Binder replacements against a CYTH domain-containing protein

The target is a CYTH domain-containing protein from Chitinophagaceae.

Target sequence: MKRIEKEFVFHYPLKHKVVRDLKIVTEHVGDLVIEGKGYFNPDASPIDVFDRYSVDIDFVKWNGTDIRLVLEVTGQLEDLEEAAIRYFAGQLENAAKAA

Starting binder sequence: SPEEESKRTAIEKIRDLIVTAIERPGTDSPKAMQAIYDLLMLMATVEGSEEHIKLLIESKEALKKNPRETIIKLMKAMGEDGLAEFLEEKAAQE

Predicted starting complex, target first:
């Protein structure tokens, strides 16, 4: 198997808790457009997705504004990286099945 | 209207992110001030305020020289006096 390096674009829903009818509900605020490069390491464990796949996030755009630095400062970037890794792995697996 | 409510919810999220950036340790760094600037620009864009967008663009050089002072002035100019006061209070504790 070959090591793979590939650009990706992933849409991540941004949510916010609001009060509605005296209850806290989660509303969809918009989408973050995440752009970066994904990597597949064929020599890593086949069980652990985070050993086999990694990503470098280049941009996180909300309404065309890059907020990657915001997510770093607010401590939210790691959760986004995990979601991007799962997306990238899913894309590669789907492409392998279609071939 | 659903569009106006969605816009208000987005602005509330942006304010929450600004508060989080101010509250976290190391908030006096130029990196944190740049992050707050980016959020203020996003807020101005969501509101569709050309006046606030212009203020933010004109402040980019000042942001490099005096990051915190510039953010406080921008917050006041944009009607975000509560955020400006919070940031001023955090700065005084340092």
């Amino acid at each position: 198997m070959k090591r793979i390096e590939k650009e990706f674009v992933f849409h991540y829903p941004l949510k916010h808790k609001v009060v509605r009818d005296l209850k806290i509900v989660t509303e969809h605020v918009g989408d973050l457009v995440i752009e970066g490069k994904g990597y597949f390491n064929p020599d890593a464990s086949p069980i652990d997705v985070f050993d086999r796949y990694s990503v470098d996030i280049d941009f996180v755009k909300w309404n065309g504004t890059d907020i990657r630095l915001v997510l770093e400062v607010t401590g939210q970037l790691e959760d986004l990286e995990e979601a991007a890794i799962r997306y990238f792995a899913g894309q590669l697996e789907n492409a392998a099945k279609a071939a | 209207s659903p569009e106006e409510e969605s816009k208000r919810t987005a602005i509330e999220k942006i304010r929450d992110l600004i508060v989080t950036a101010i509250e976290r340790p190391g908030t006096d760094s130029p990196k944190a001030m740049q992050a707050i600037y980016d959020l203020l620009m996003l807020m101005a864009t969501v509101e569709g305020s050309e006046e606030h967008i212009k203020l933010l663009i004109e402040s980019k050089e000042a942001l490099k020289k005096n990051p915190r002072e510039t953010i406080i002035k921008l917050m006041k100019a944009m009607g975000e006096d509560g955020l400006a006061e919070f940031l001023e209070e955090k700065a005084a504790q340092e």

All structures and binding effects described here are computed predictions, not laboratory measurements.

1. Problem: The starting binder is the first parent, the design a mutant is made from and compared with. Its P25, in helix 1, has no lasting contact with the target. What does the replacement P25N do? Solution: The predicted effect is positive, and this mutant becomes the parent. N25 forms a hydrogen bond to the backbone of target V73. Elsewhere, binder K13 gains contact with target V29, while binder T9 leaves target H16. The new bond probably helps, since asparagine has an amide donor that proline lacks.

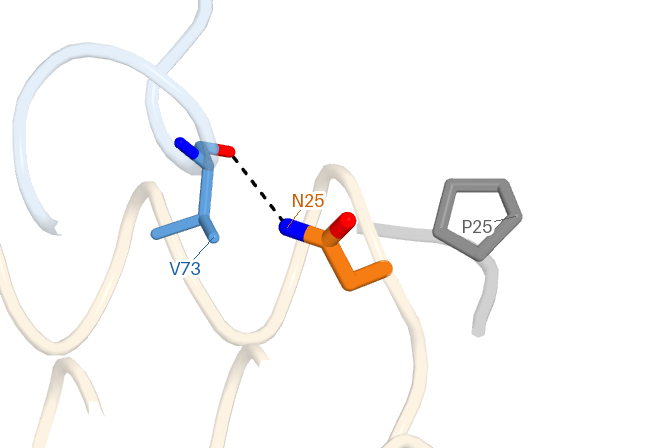
P25N beside target V73, with the old side chain in gray, the new one in orange and target residues in blue. These views use one predicted model apiece and draw its polar contacts as dashes; the text goes by what most predictions agree on, which may be fewer bonds.

2. Problem: Binder R24, in helix 1, hydrogen-bonds to the backbone of target V73 and rests against target T74 and G75. How does R24W fare? Solution: The predicted effect is strongly negative, so the parent keeps R24. No reliable bound arrangement emerges for the mutant. A broad, rigid indole may be unable to fit where a flexible polar side chain reaches the end of a target helix.

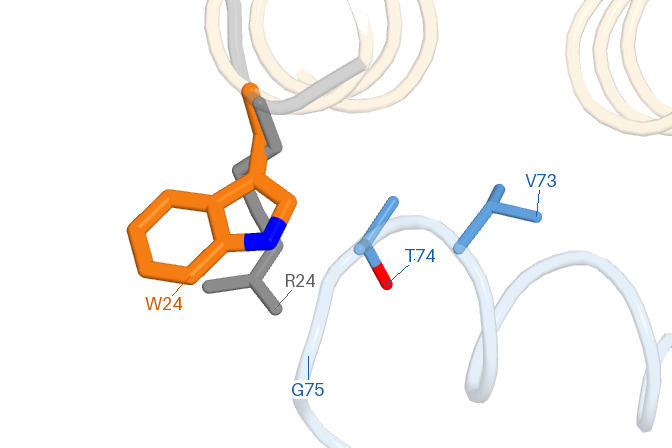
R24W laid onto the parent's pose, with target V73, T74 and G75.

3. Problem: In binder helix 2, Q34 lies against target L69. What follows from Q34Y? Solution: The predicted effect is neutral, and the parent stands. Y34 only grazes target L69. An aromatic ring can pair well with leucine, but this one apparently buries too little surface to add anything.

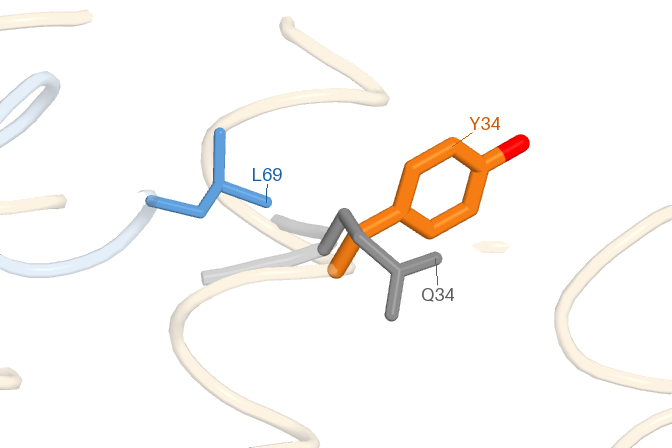
Q34Y next to target L69.

4. Problem: Binder L39, in helix 2, makes a hydrophobic contact with V70 on a target helix. What is the effect of L39F? Solution: It is predicted to be strongly negative, and L39 stays. The mutant cannot be placed on the target with confidence, so its contacts are unknown. Phenylalanine is also hydrophobic, which suggests that the difficulty lies in its greater size or flat shape.

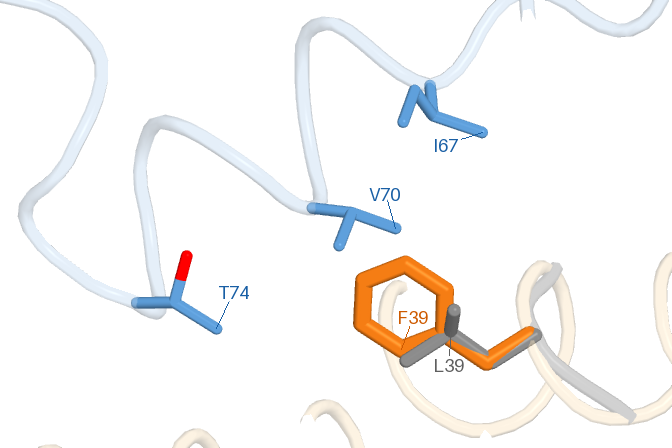
L39F laid onto the parent's pose, with target I67, V70 and T74.

5. Problem: The replacement L39Y puts a hydroxyl-bearing ring at the same binder position, where leucine meets target V70. How does this mutant compare with the parent? Solution: Here too the predicted effect is large and negative, with no dependable model of the complex, and the parent is unchanged. The similar results for tyrosine and phenylalanine point to a space that suits leucine but cannot take an aromatic ring.

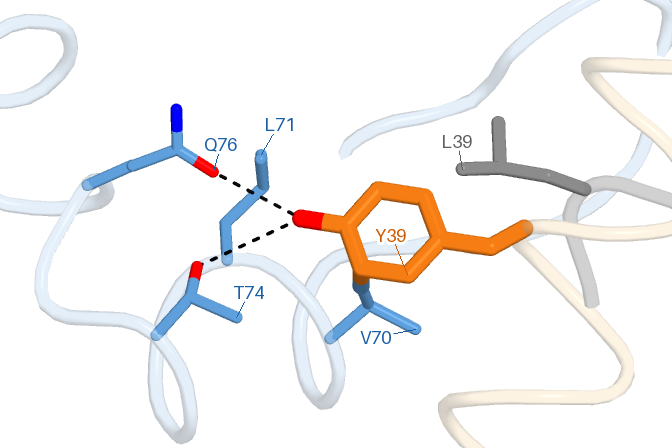
L39Y with target V70, L71, T74 and Q76.

6. Problem: Binder I14, in helix 1, sits against W62 in a target loop. What happens with I14D? Solution: A strongly negative predicted effect leaves I14 in place. D14 hydrogen-bonds to target W62, and binder L42 gains contact with target T65. However, binder K13 loses its hydrogen bond to the target K15 backbone and its contacts with target V29 and W62. The new bond probably cannot repay the cost of putting a charge where a hydrophobic side chain covered the tryptophan.

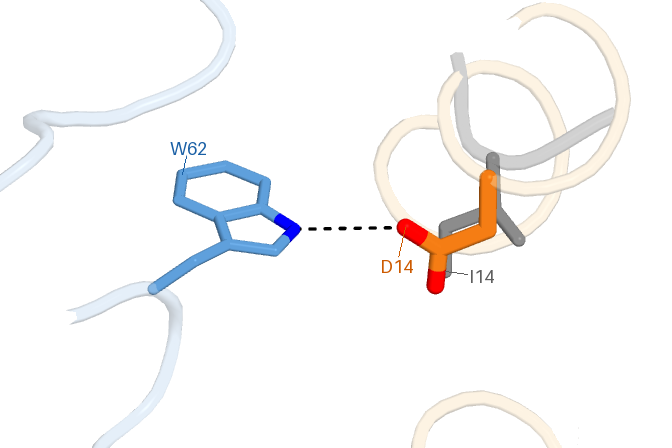
I14D beside target W62.

7. Problem: From helix 2, binder L42 also touches target W62. What does L42V do? Solution: This replacement has a positive predicted effect and is carried forward with N25. V42 retains the contact with target W62 and adds target T65. Binder M41 now meets target T65 as well, binder T45 hydrogen-bonds to target N63, and binder T9 returns to target H16. The shorter side chain may let helix 2 settle closer to the target loop while keeping the contact hydrophobic.

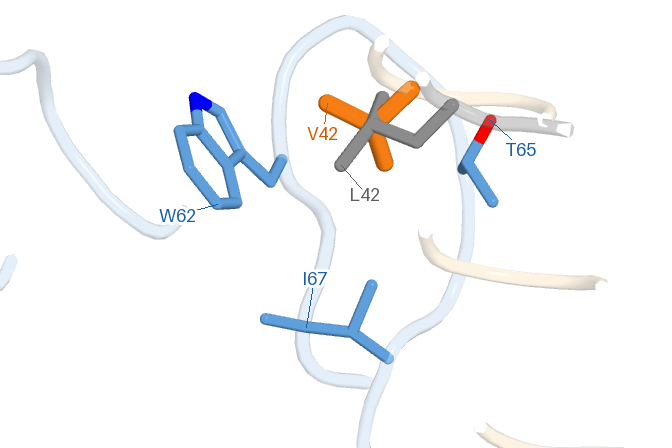
L42V with target W62, T65 and I67.

8. Problem: Binder K31, in helix 2, lies along target L69 and V73 and forms a salt bridge with target E72. How does K31R compare? Solution: The prediction is essentially unchanged, so K31 remains. R31 preserves the salt bridge but gives up the nonpolar contacts, and binder A35 loses touch with target V73. The charge pairing, which either residue can supply, may matter more here than the packing.

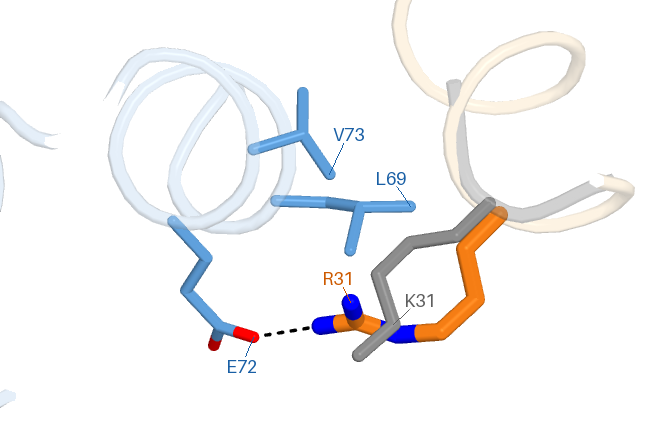
K31R with target L69, E72 and V73.

9. Problem: In the current parent, T9 of helix 1 contacts the target strand residues H16 and E27, with a hydrogen bond to the latter. What is the effect of T9K? Solution: The predicted effect is positive, and K9 joins N25 and V42 in the parent. K9 rests against target E27 without threonine's hydrogen bond or its contact with target H16. Binder L17 gains contact with target T74, and binder E12 comes near the like-charged target E27. A positive charge plausibly suits this acidic neighbourhood, although no salt bridge from K9 is seen.

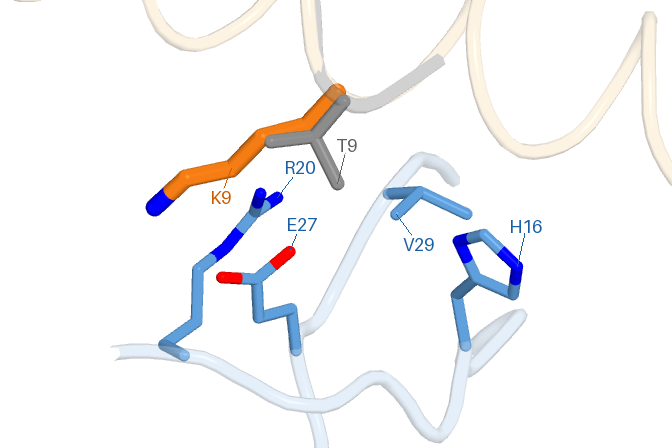
T9K with target H16, R20, E27 and V29.

10. Problem: Binder A32, in helix 2, is only just in contact with target V73. What comes of A32F? Solution: The parent keeps A32, because the predicted effect is negative. F32 presses against target V73, and binder T45 gains a backbone hydrogen bond with target N63, but binder L17 loses target T74 and binder A35 loses target V73. The ring seems to win its own contact by displacing those of its neighbours.

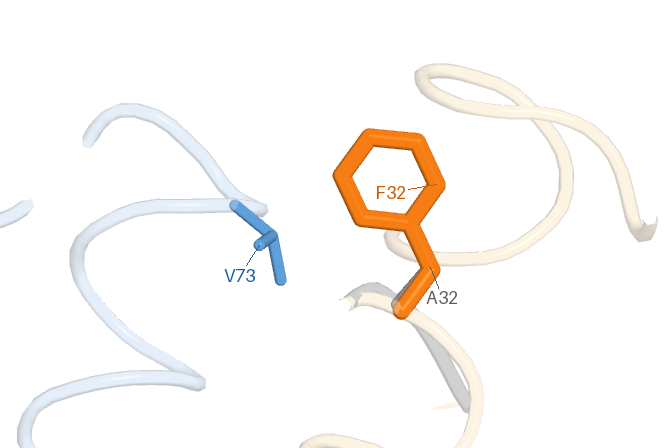
A32F next to target V73.

11. Problem: Binder K13, in helix 1, touches target L14, H16, V29 and W62 and hydrogen-bonds to the backbone of target K15. What does K13A do? Solution: The predicted effect is roughly neutral, and the replacement is not kept. A13 still meets target H16 and V29, and binder D16 now leans on target H16. That may offer some compensation, but the contacts do not fully explain why losing so much costs so little.

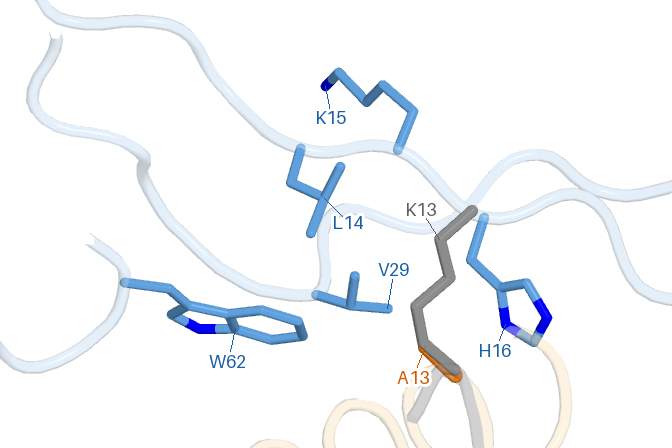
K13A with target L14, K15, H16, V29 and W62.

12. Problem: Binder R24 hydrogen-bonds to the target V73 backbone and lies against target T74. How does R24K fare? Solution: No appreciable change is predicted, and R24 stays. K24 keeps the contact with target T74 and bonds to that residue's backbone instead, while binder L17 loses its contact there. Unlike tryptophan, lysine is slender and flexible, which probably lets it do much the same job as arginine.

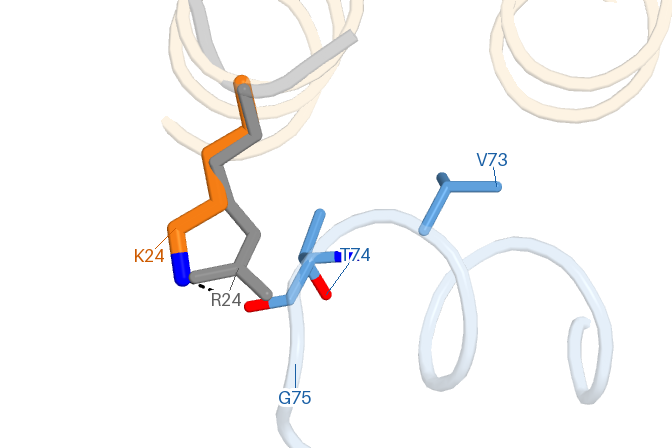
R24K with target V73, T74 and G75.

13. Problem: Binder T45, in helix 2, forms a hydrogen bond with N63 in the target loop. What follows from T45L? Solution: The effect is predicted to be strongly negative, so the parent retains T45. The mutant yields no trustworthy binding geometry. Leucine both removes the hydroxyl and adds bulk, and this mutant alone cannot separate those possible causes.

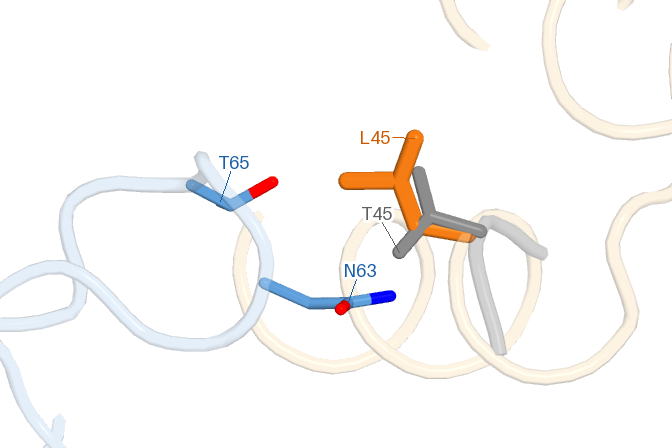
T45L laid onto the parent's pose, with target N63 and T65.

14. Problem: In binder helix 1, L17 rests on target T74. What happens with L17A? Solution: A large negative effect is predicted, and L17 is retained. The mutant's position on the target is uncertain. Since the contact with target T74 disappears in R24K at no evident cost, that contact alone is an unlikely explanation. Leucine may instead fill space at the interface or support the binder's own helices in a way alanine cannot.

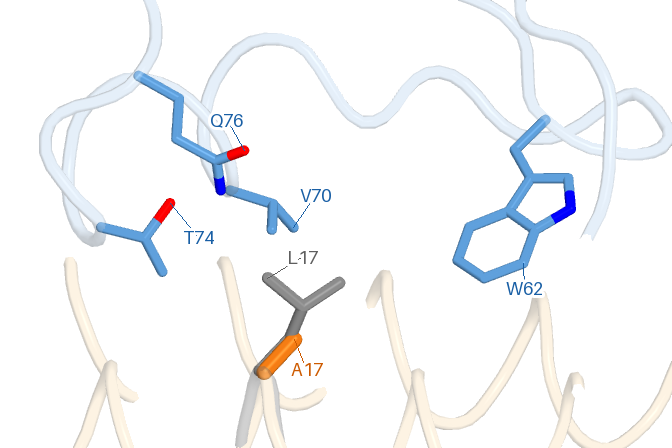
L17A laid onto the parent's pose, with target W62, V70, T74 and Q76.

15. Problem: Binder Q34 still touches target L69 from helix 2. What is the effect of the shorter, branched side chain in Q34T? Solution: The predicted effect is negligible, and the parent keeps Q34. T34 also lies against target L69. With glutamine, tyrosine and threonine all comparable, this position appears to place few demands on its side chain.

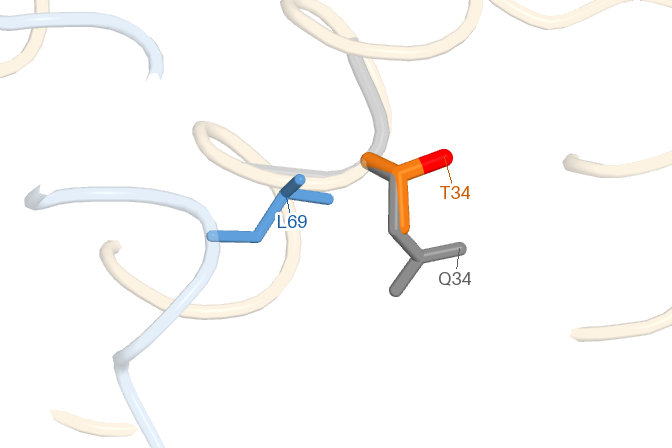
Q34T beside target L69.

16. Problem: Binder A21, in helix 1, lightly brushes target V73 and T74. How does A21L compare? Solution: On balance the predicted effect is neutral, so A21 remains. L21 makes fuller contact with both residues. Binder D16 gains contact with target H16, and target N63 gains a contact with binder V46 and a backbone hydrogen bond with binder T45. Meanwhile binder L17 and T20 leave target T74, and binder R24 loses its bond to the target V73 backbone. The gains and losses seem to cancel.

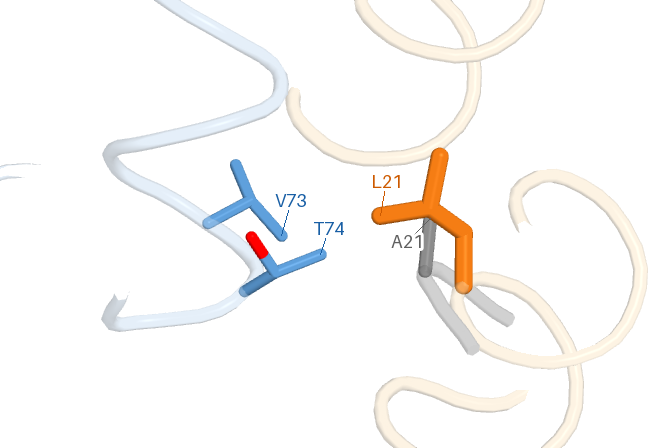
A21L with target V73 and T74.

17. Problem: The replacement T45V swaps a hydroxyl for a methyl group on the binder residue that hydrogen-bonds to target N63. What does it do? Solution: Its predicted effect is strongly negative, and T45 stays. V45 lacks the hydrogen bond and only skims target L14. Binder E12 loses a salt bridge with target R20 and moves away from target E27, and binder L17 loses target T74. Because valine is close to threonine in size, the missing hydroxyl is the likeliest cause shared with T45L.

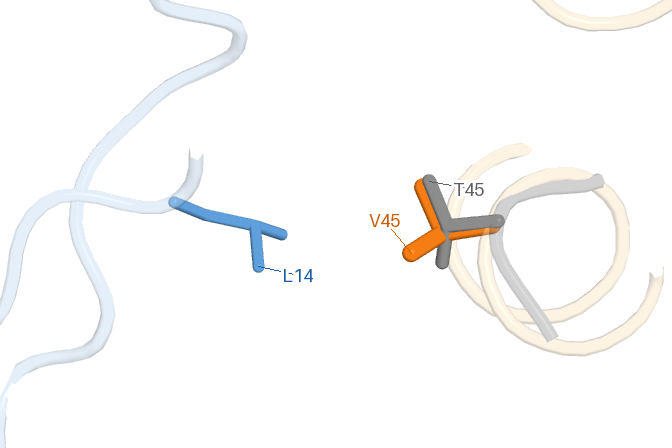
T45V with target L14, the parent binder laid onto the mutant's pose.

18. Problem: Binder R24 reaches from helix 1 to the backbone of target V73 and touches target T74. What comes of R24N, which is shorter and uncharged? Solution: Mutant and parent are predicted to be about level, and the parent stands. N24 keeps the hydrogen bond to the target V73 backbone but not the contact with target T74. Taken with R24K and R24W, this suggests that the position needs a donor able to fit against the backbone, whether charged or not.

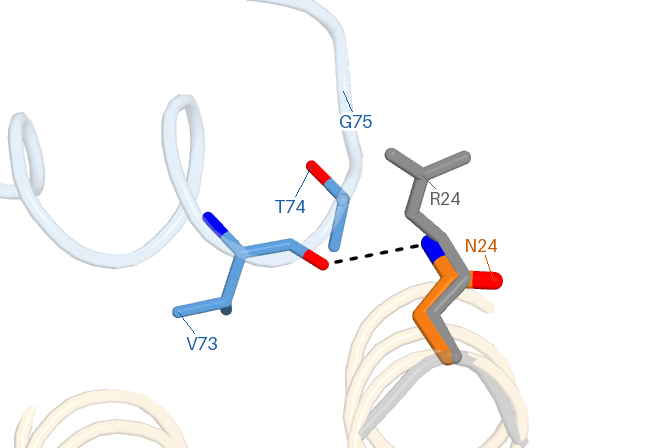
R24N with target V73, T74 and G75.

19. Problem: Binder D38, in helix 2, makes only glancing contact with target T65, D66, L69 and V70. What is the effect of D38E? Solution: The predicted effect is neutral, and D38 is kept. E38 remains at the fringe of the same residues and also grazes target I67. The charge is the same, and the extra length apparently creates no firm interaction.

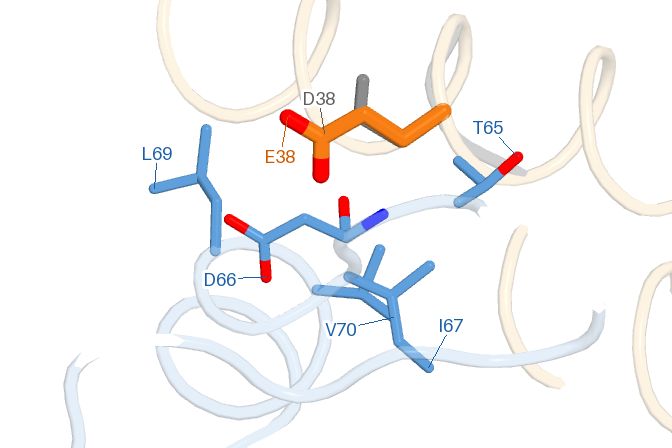
D38E with target T65, D66, I67, L69 and V70.

The best design in the series carries P25N, L42V and T9K. It ranks far above the starting binder in the predictions, and its interface is modelled with confidence.

Final binder sequence: SPEEESKRKAIEKIRDLIVTAIERNGTDSPKAMQAIYDLLMVMATVEGSEEHIKLLIESKEALKKNPRETIIKLMKAMGEDGLAEFLEEKAAQE

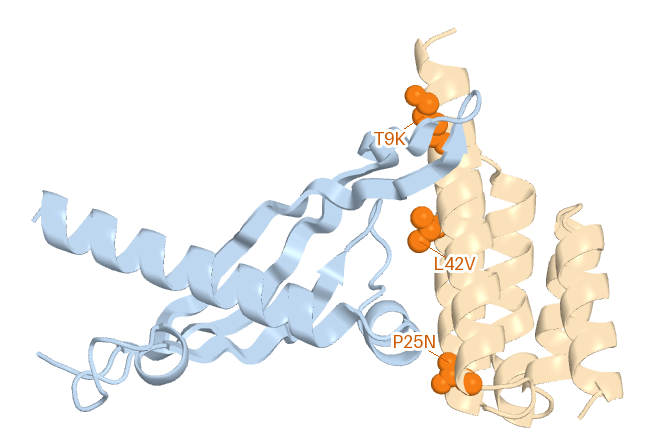
The whole final complex, with the target in pale blue, the binder in pale orange and the side chains that differ from the start as orange spheres.

The predictions favor a binder with closely fitted aliphatic side chains facing target W62, V70 and T74. Binder I14, L17 and L39 appear to carry this part of the interface, together with position 42, where valine is preferred to leucine. Around them, the favored polar groups on the binder are the T45 hydroxyl for target N63, asparagine at 25 for the target V73 backbone, and a donor such as arginine, lysine or asparagine at 24. Lysine is preferred to threonine at binder position 9, near target E27, and either lysine or arginine at 31 pairs with target E72.

Binder positions 13, 21, 34 and 38 tolerate the replacements tried. The predictions argue against aromatic rings at binder positions 24, 32 and 39, a negative charge at 14, shortening 17 to alanine, and exchanging threonine at 45 for a purely hydrophobic side chain.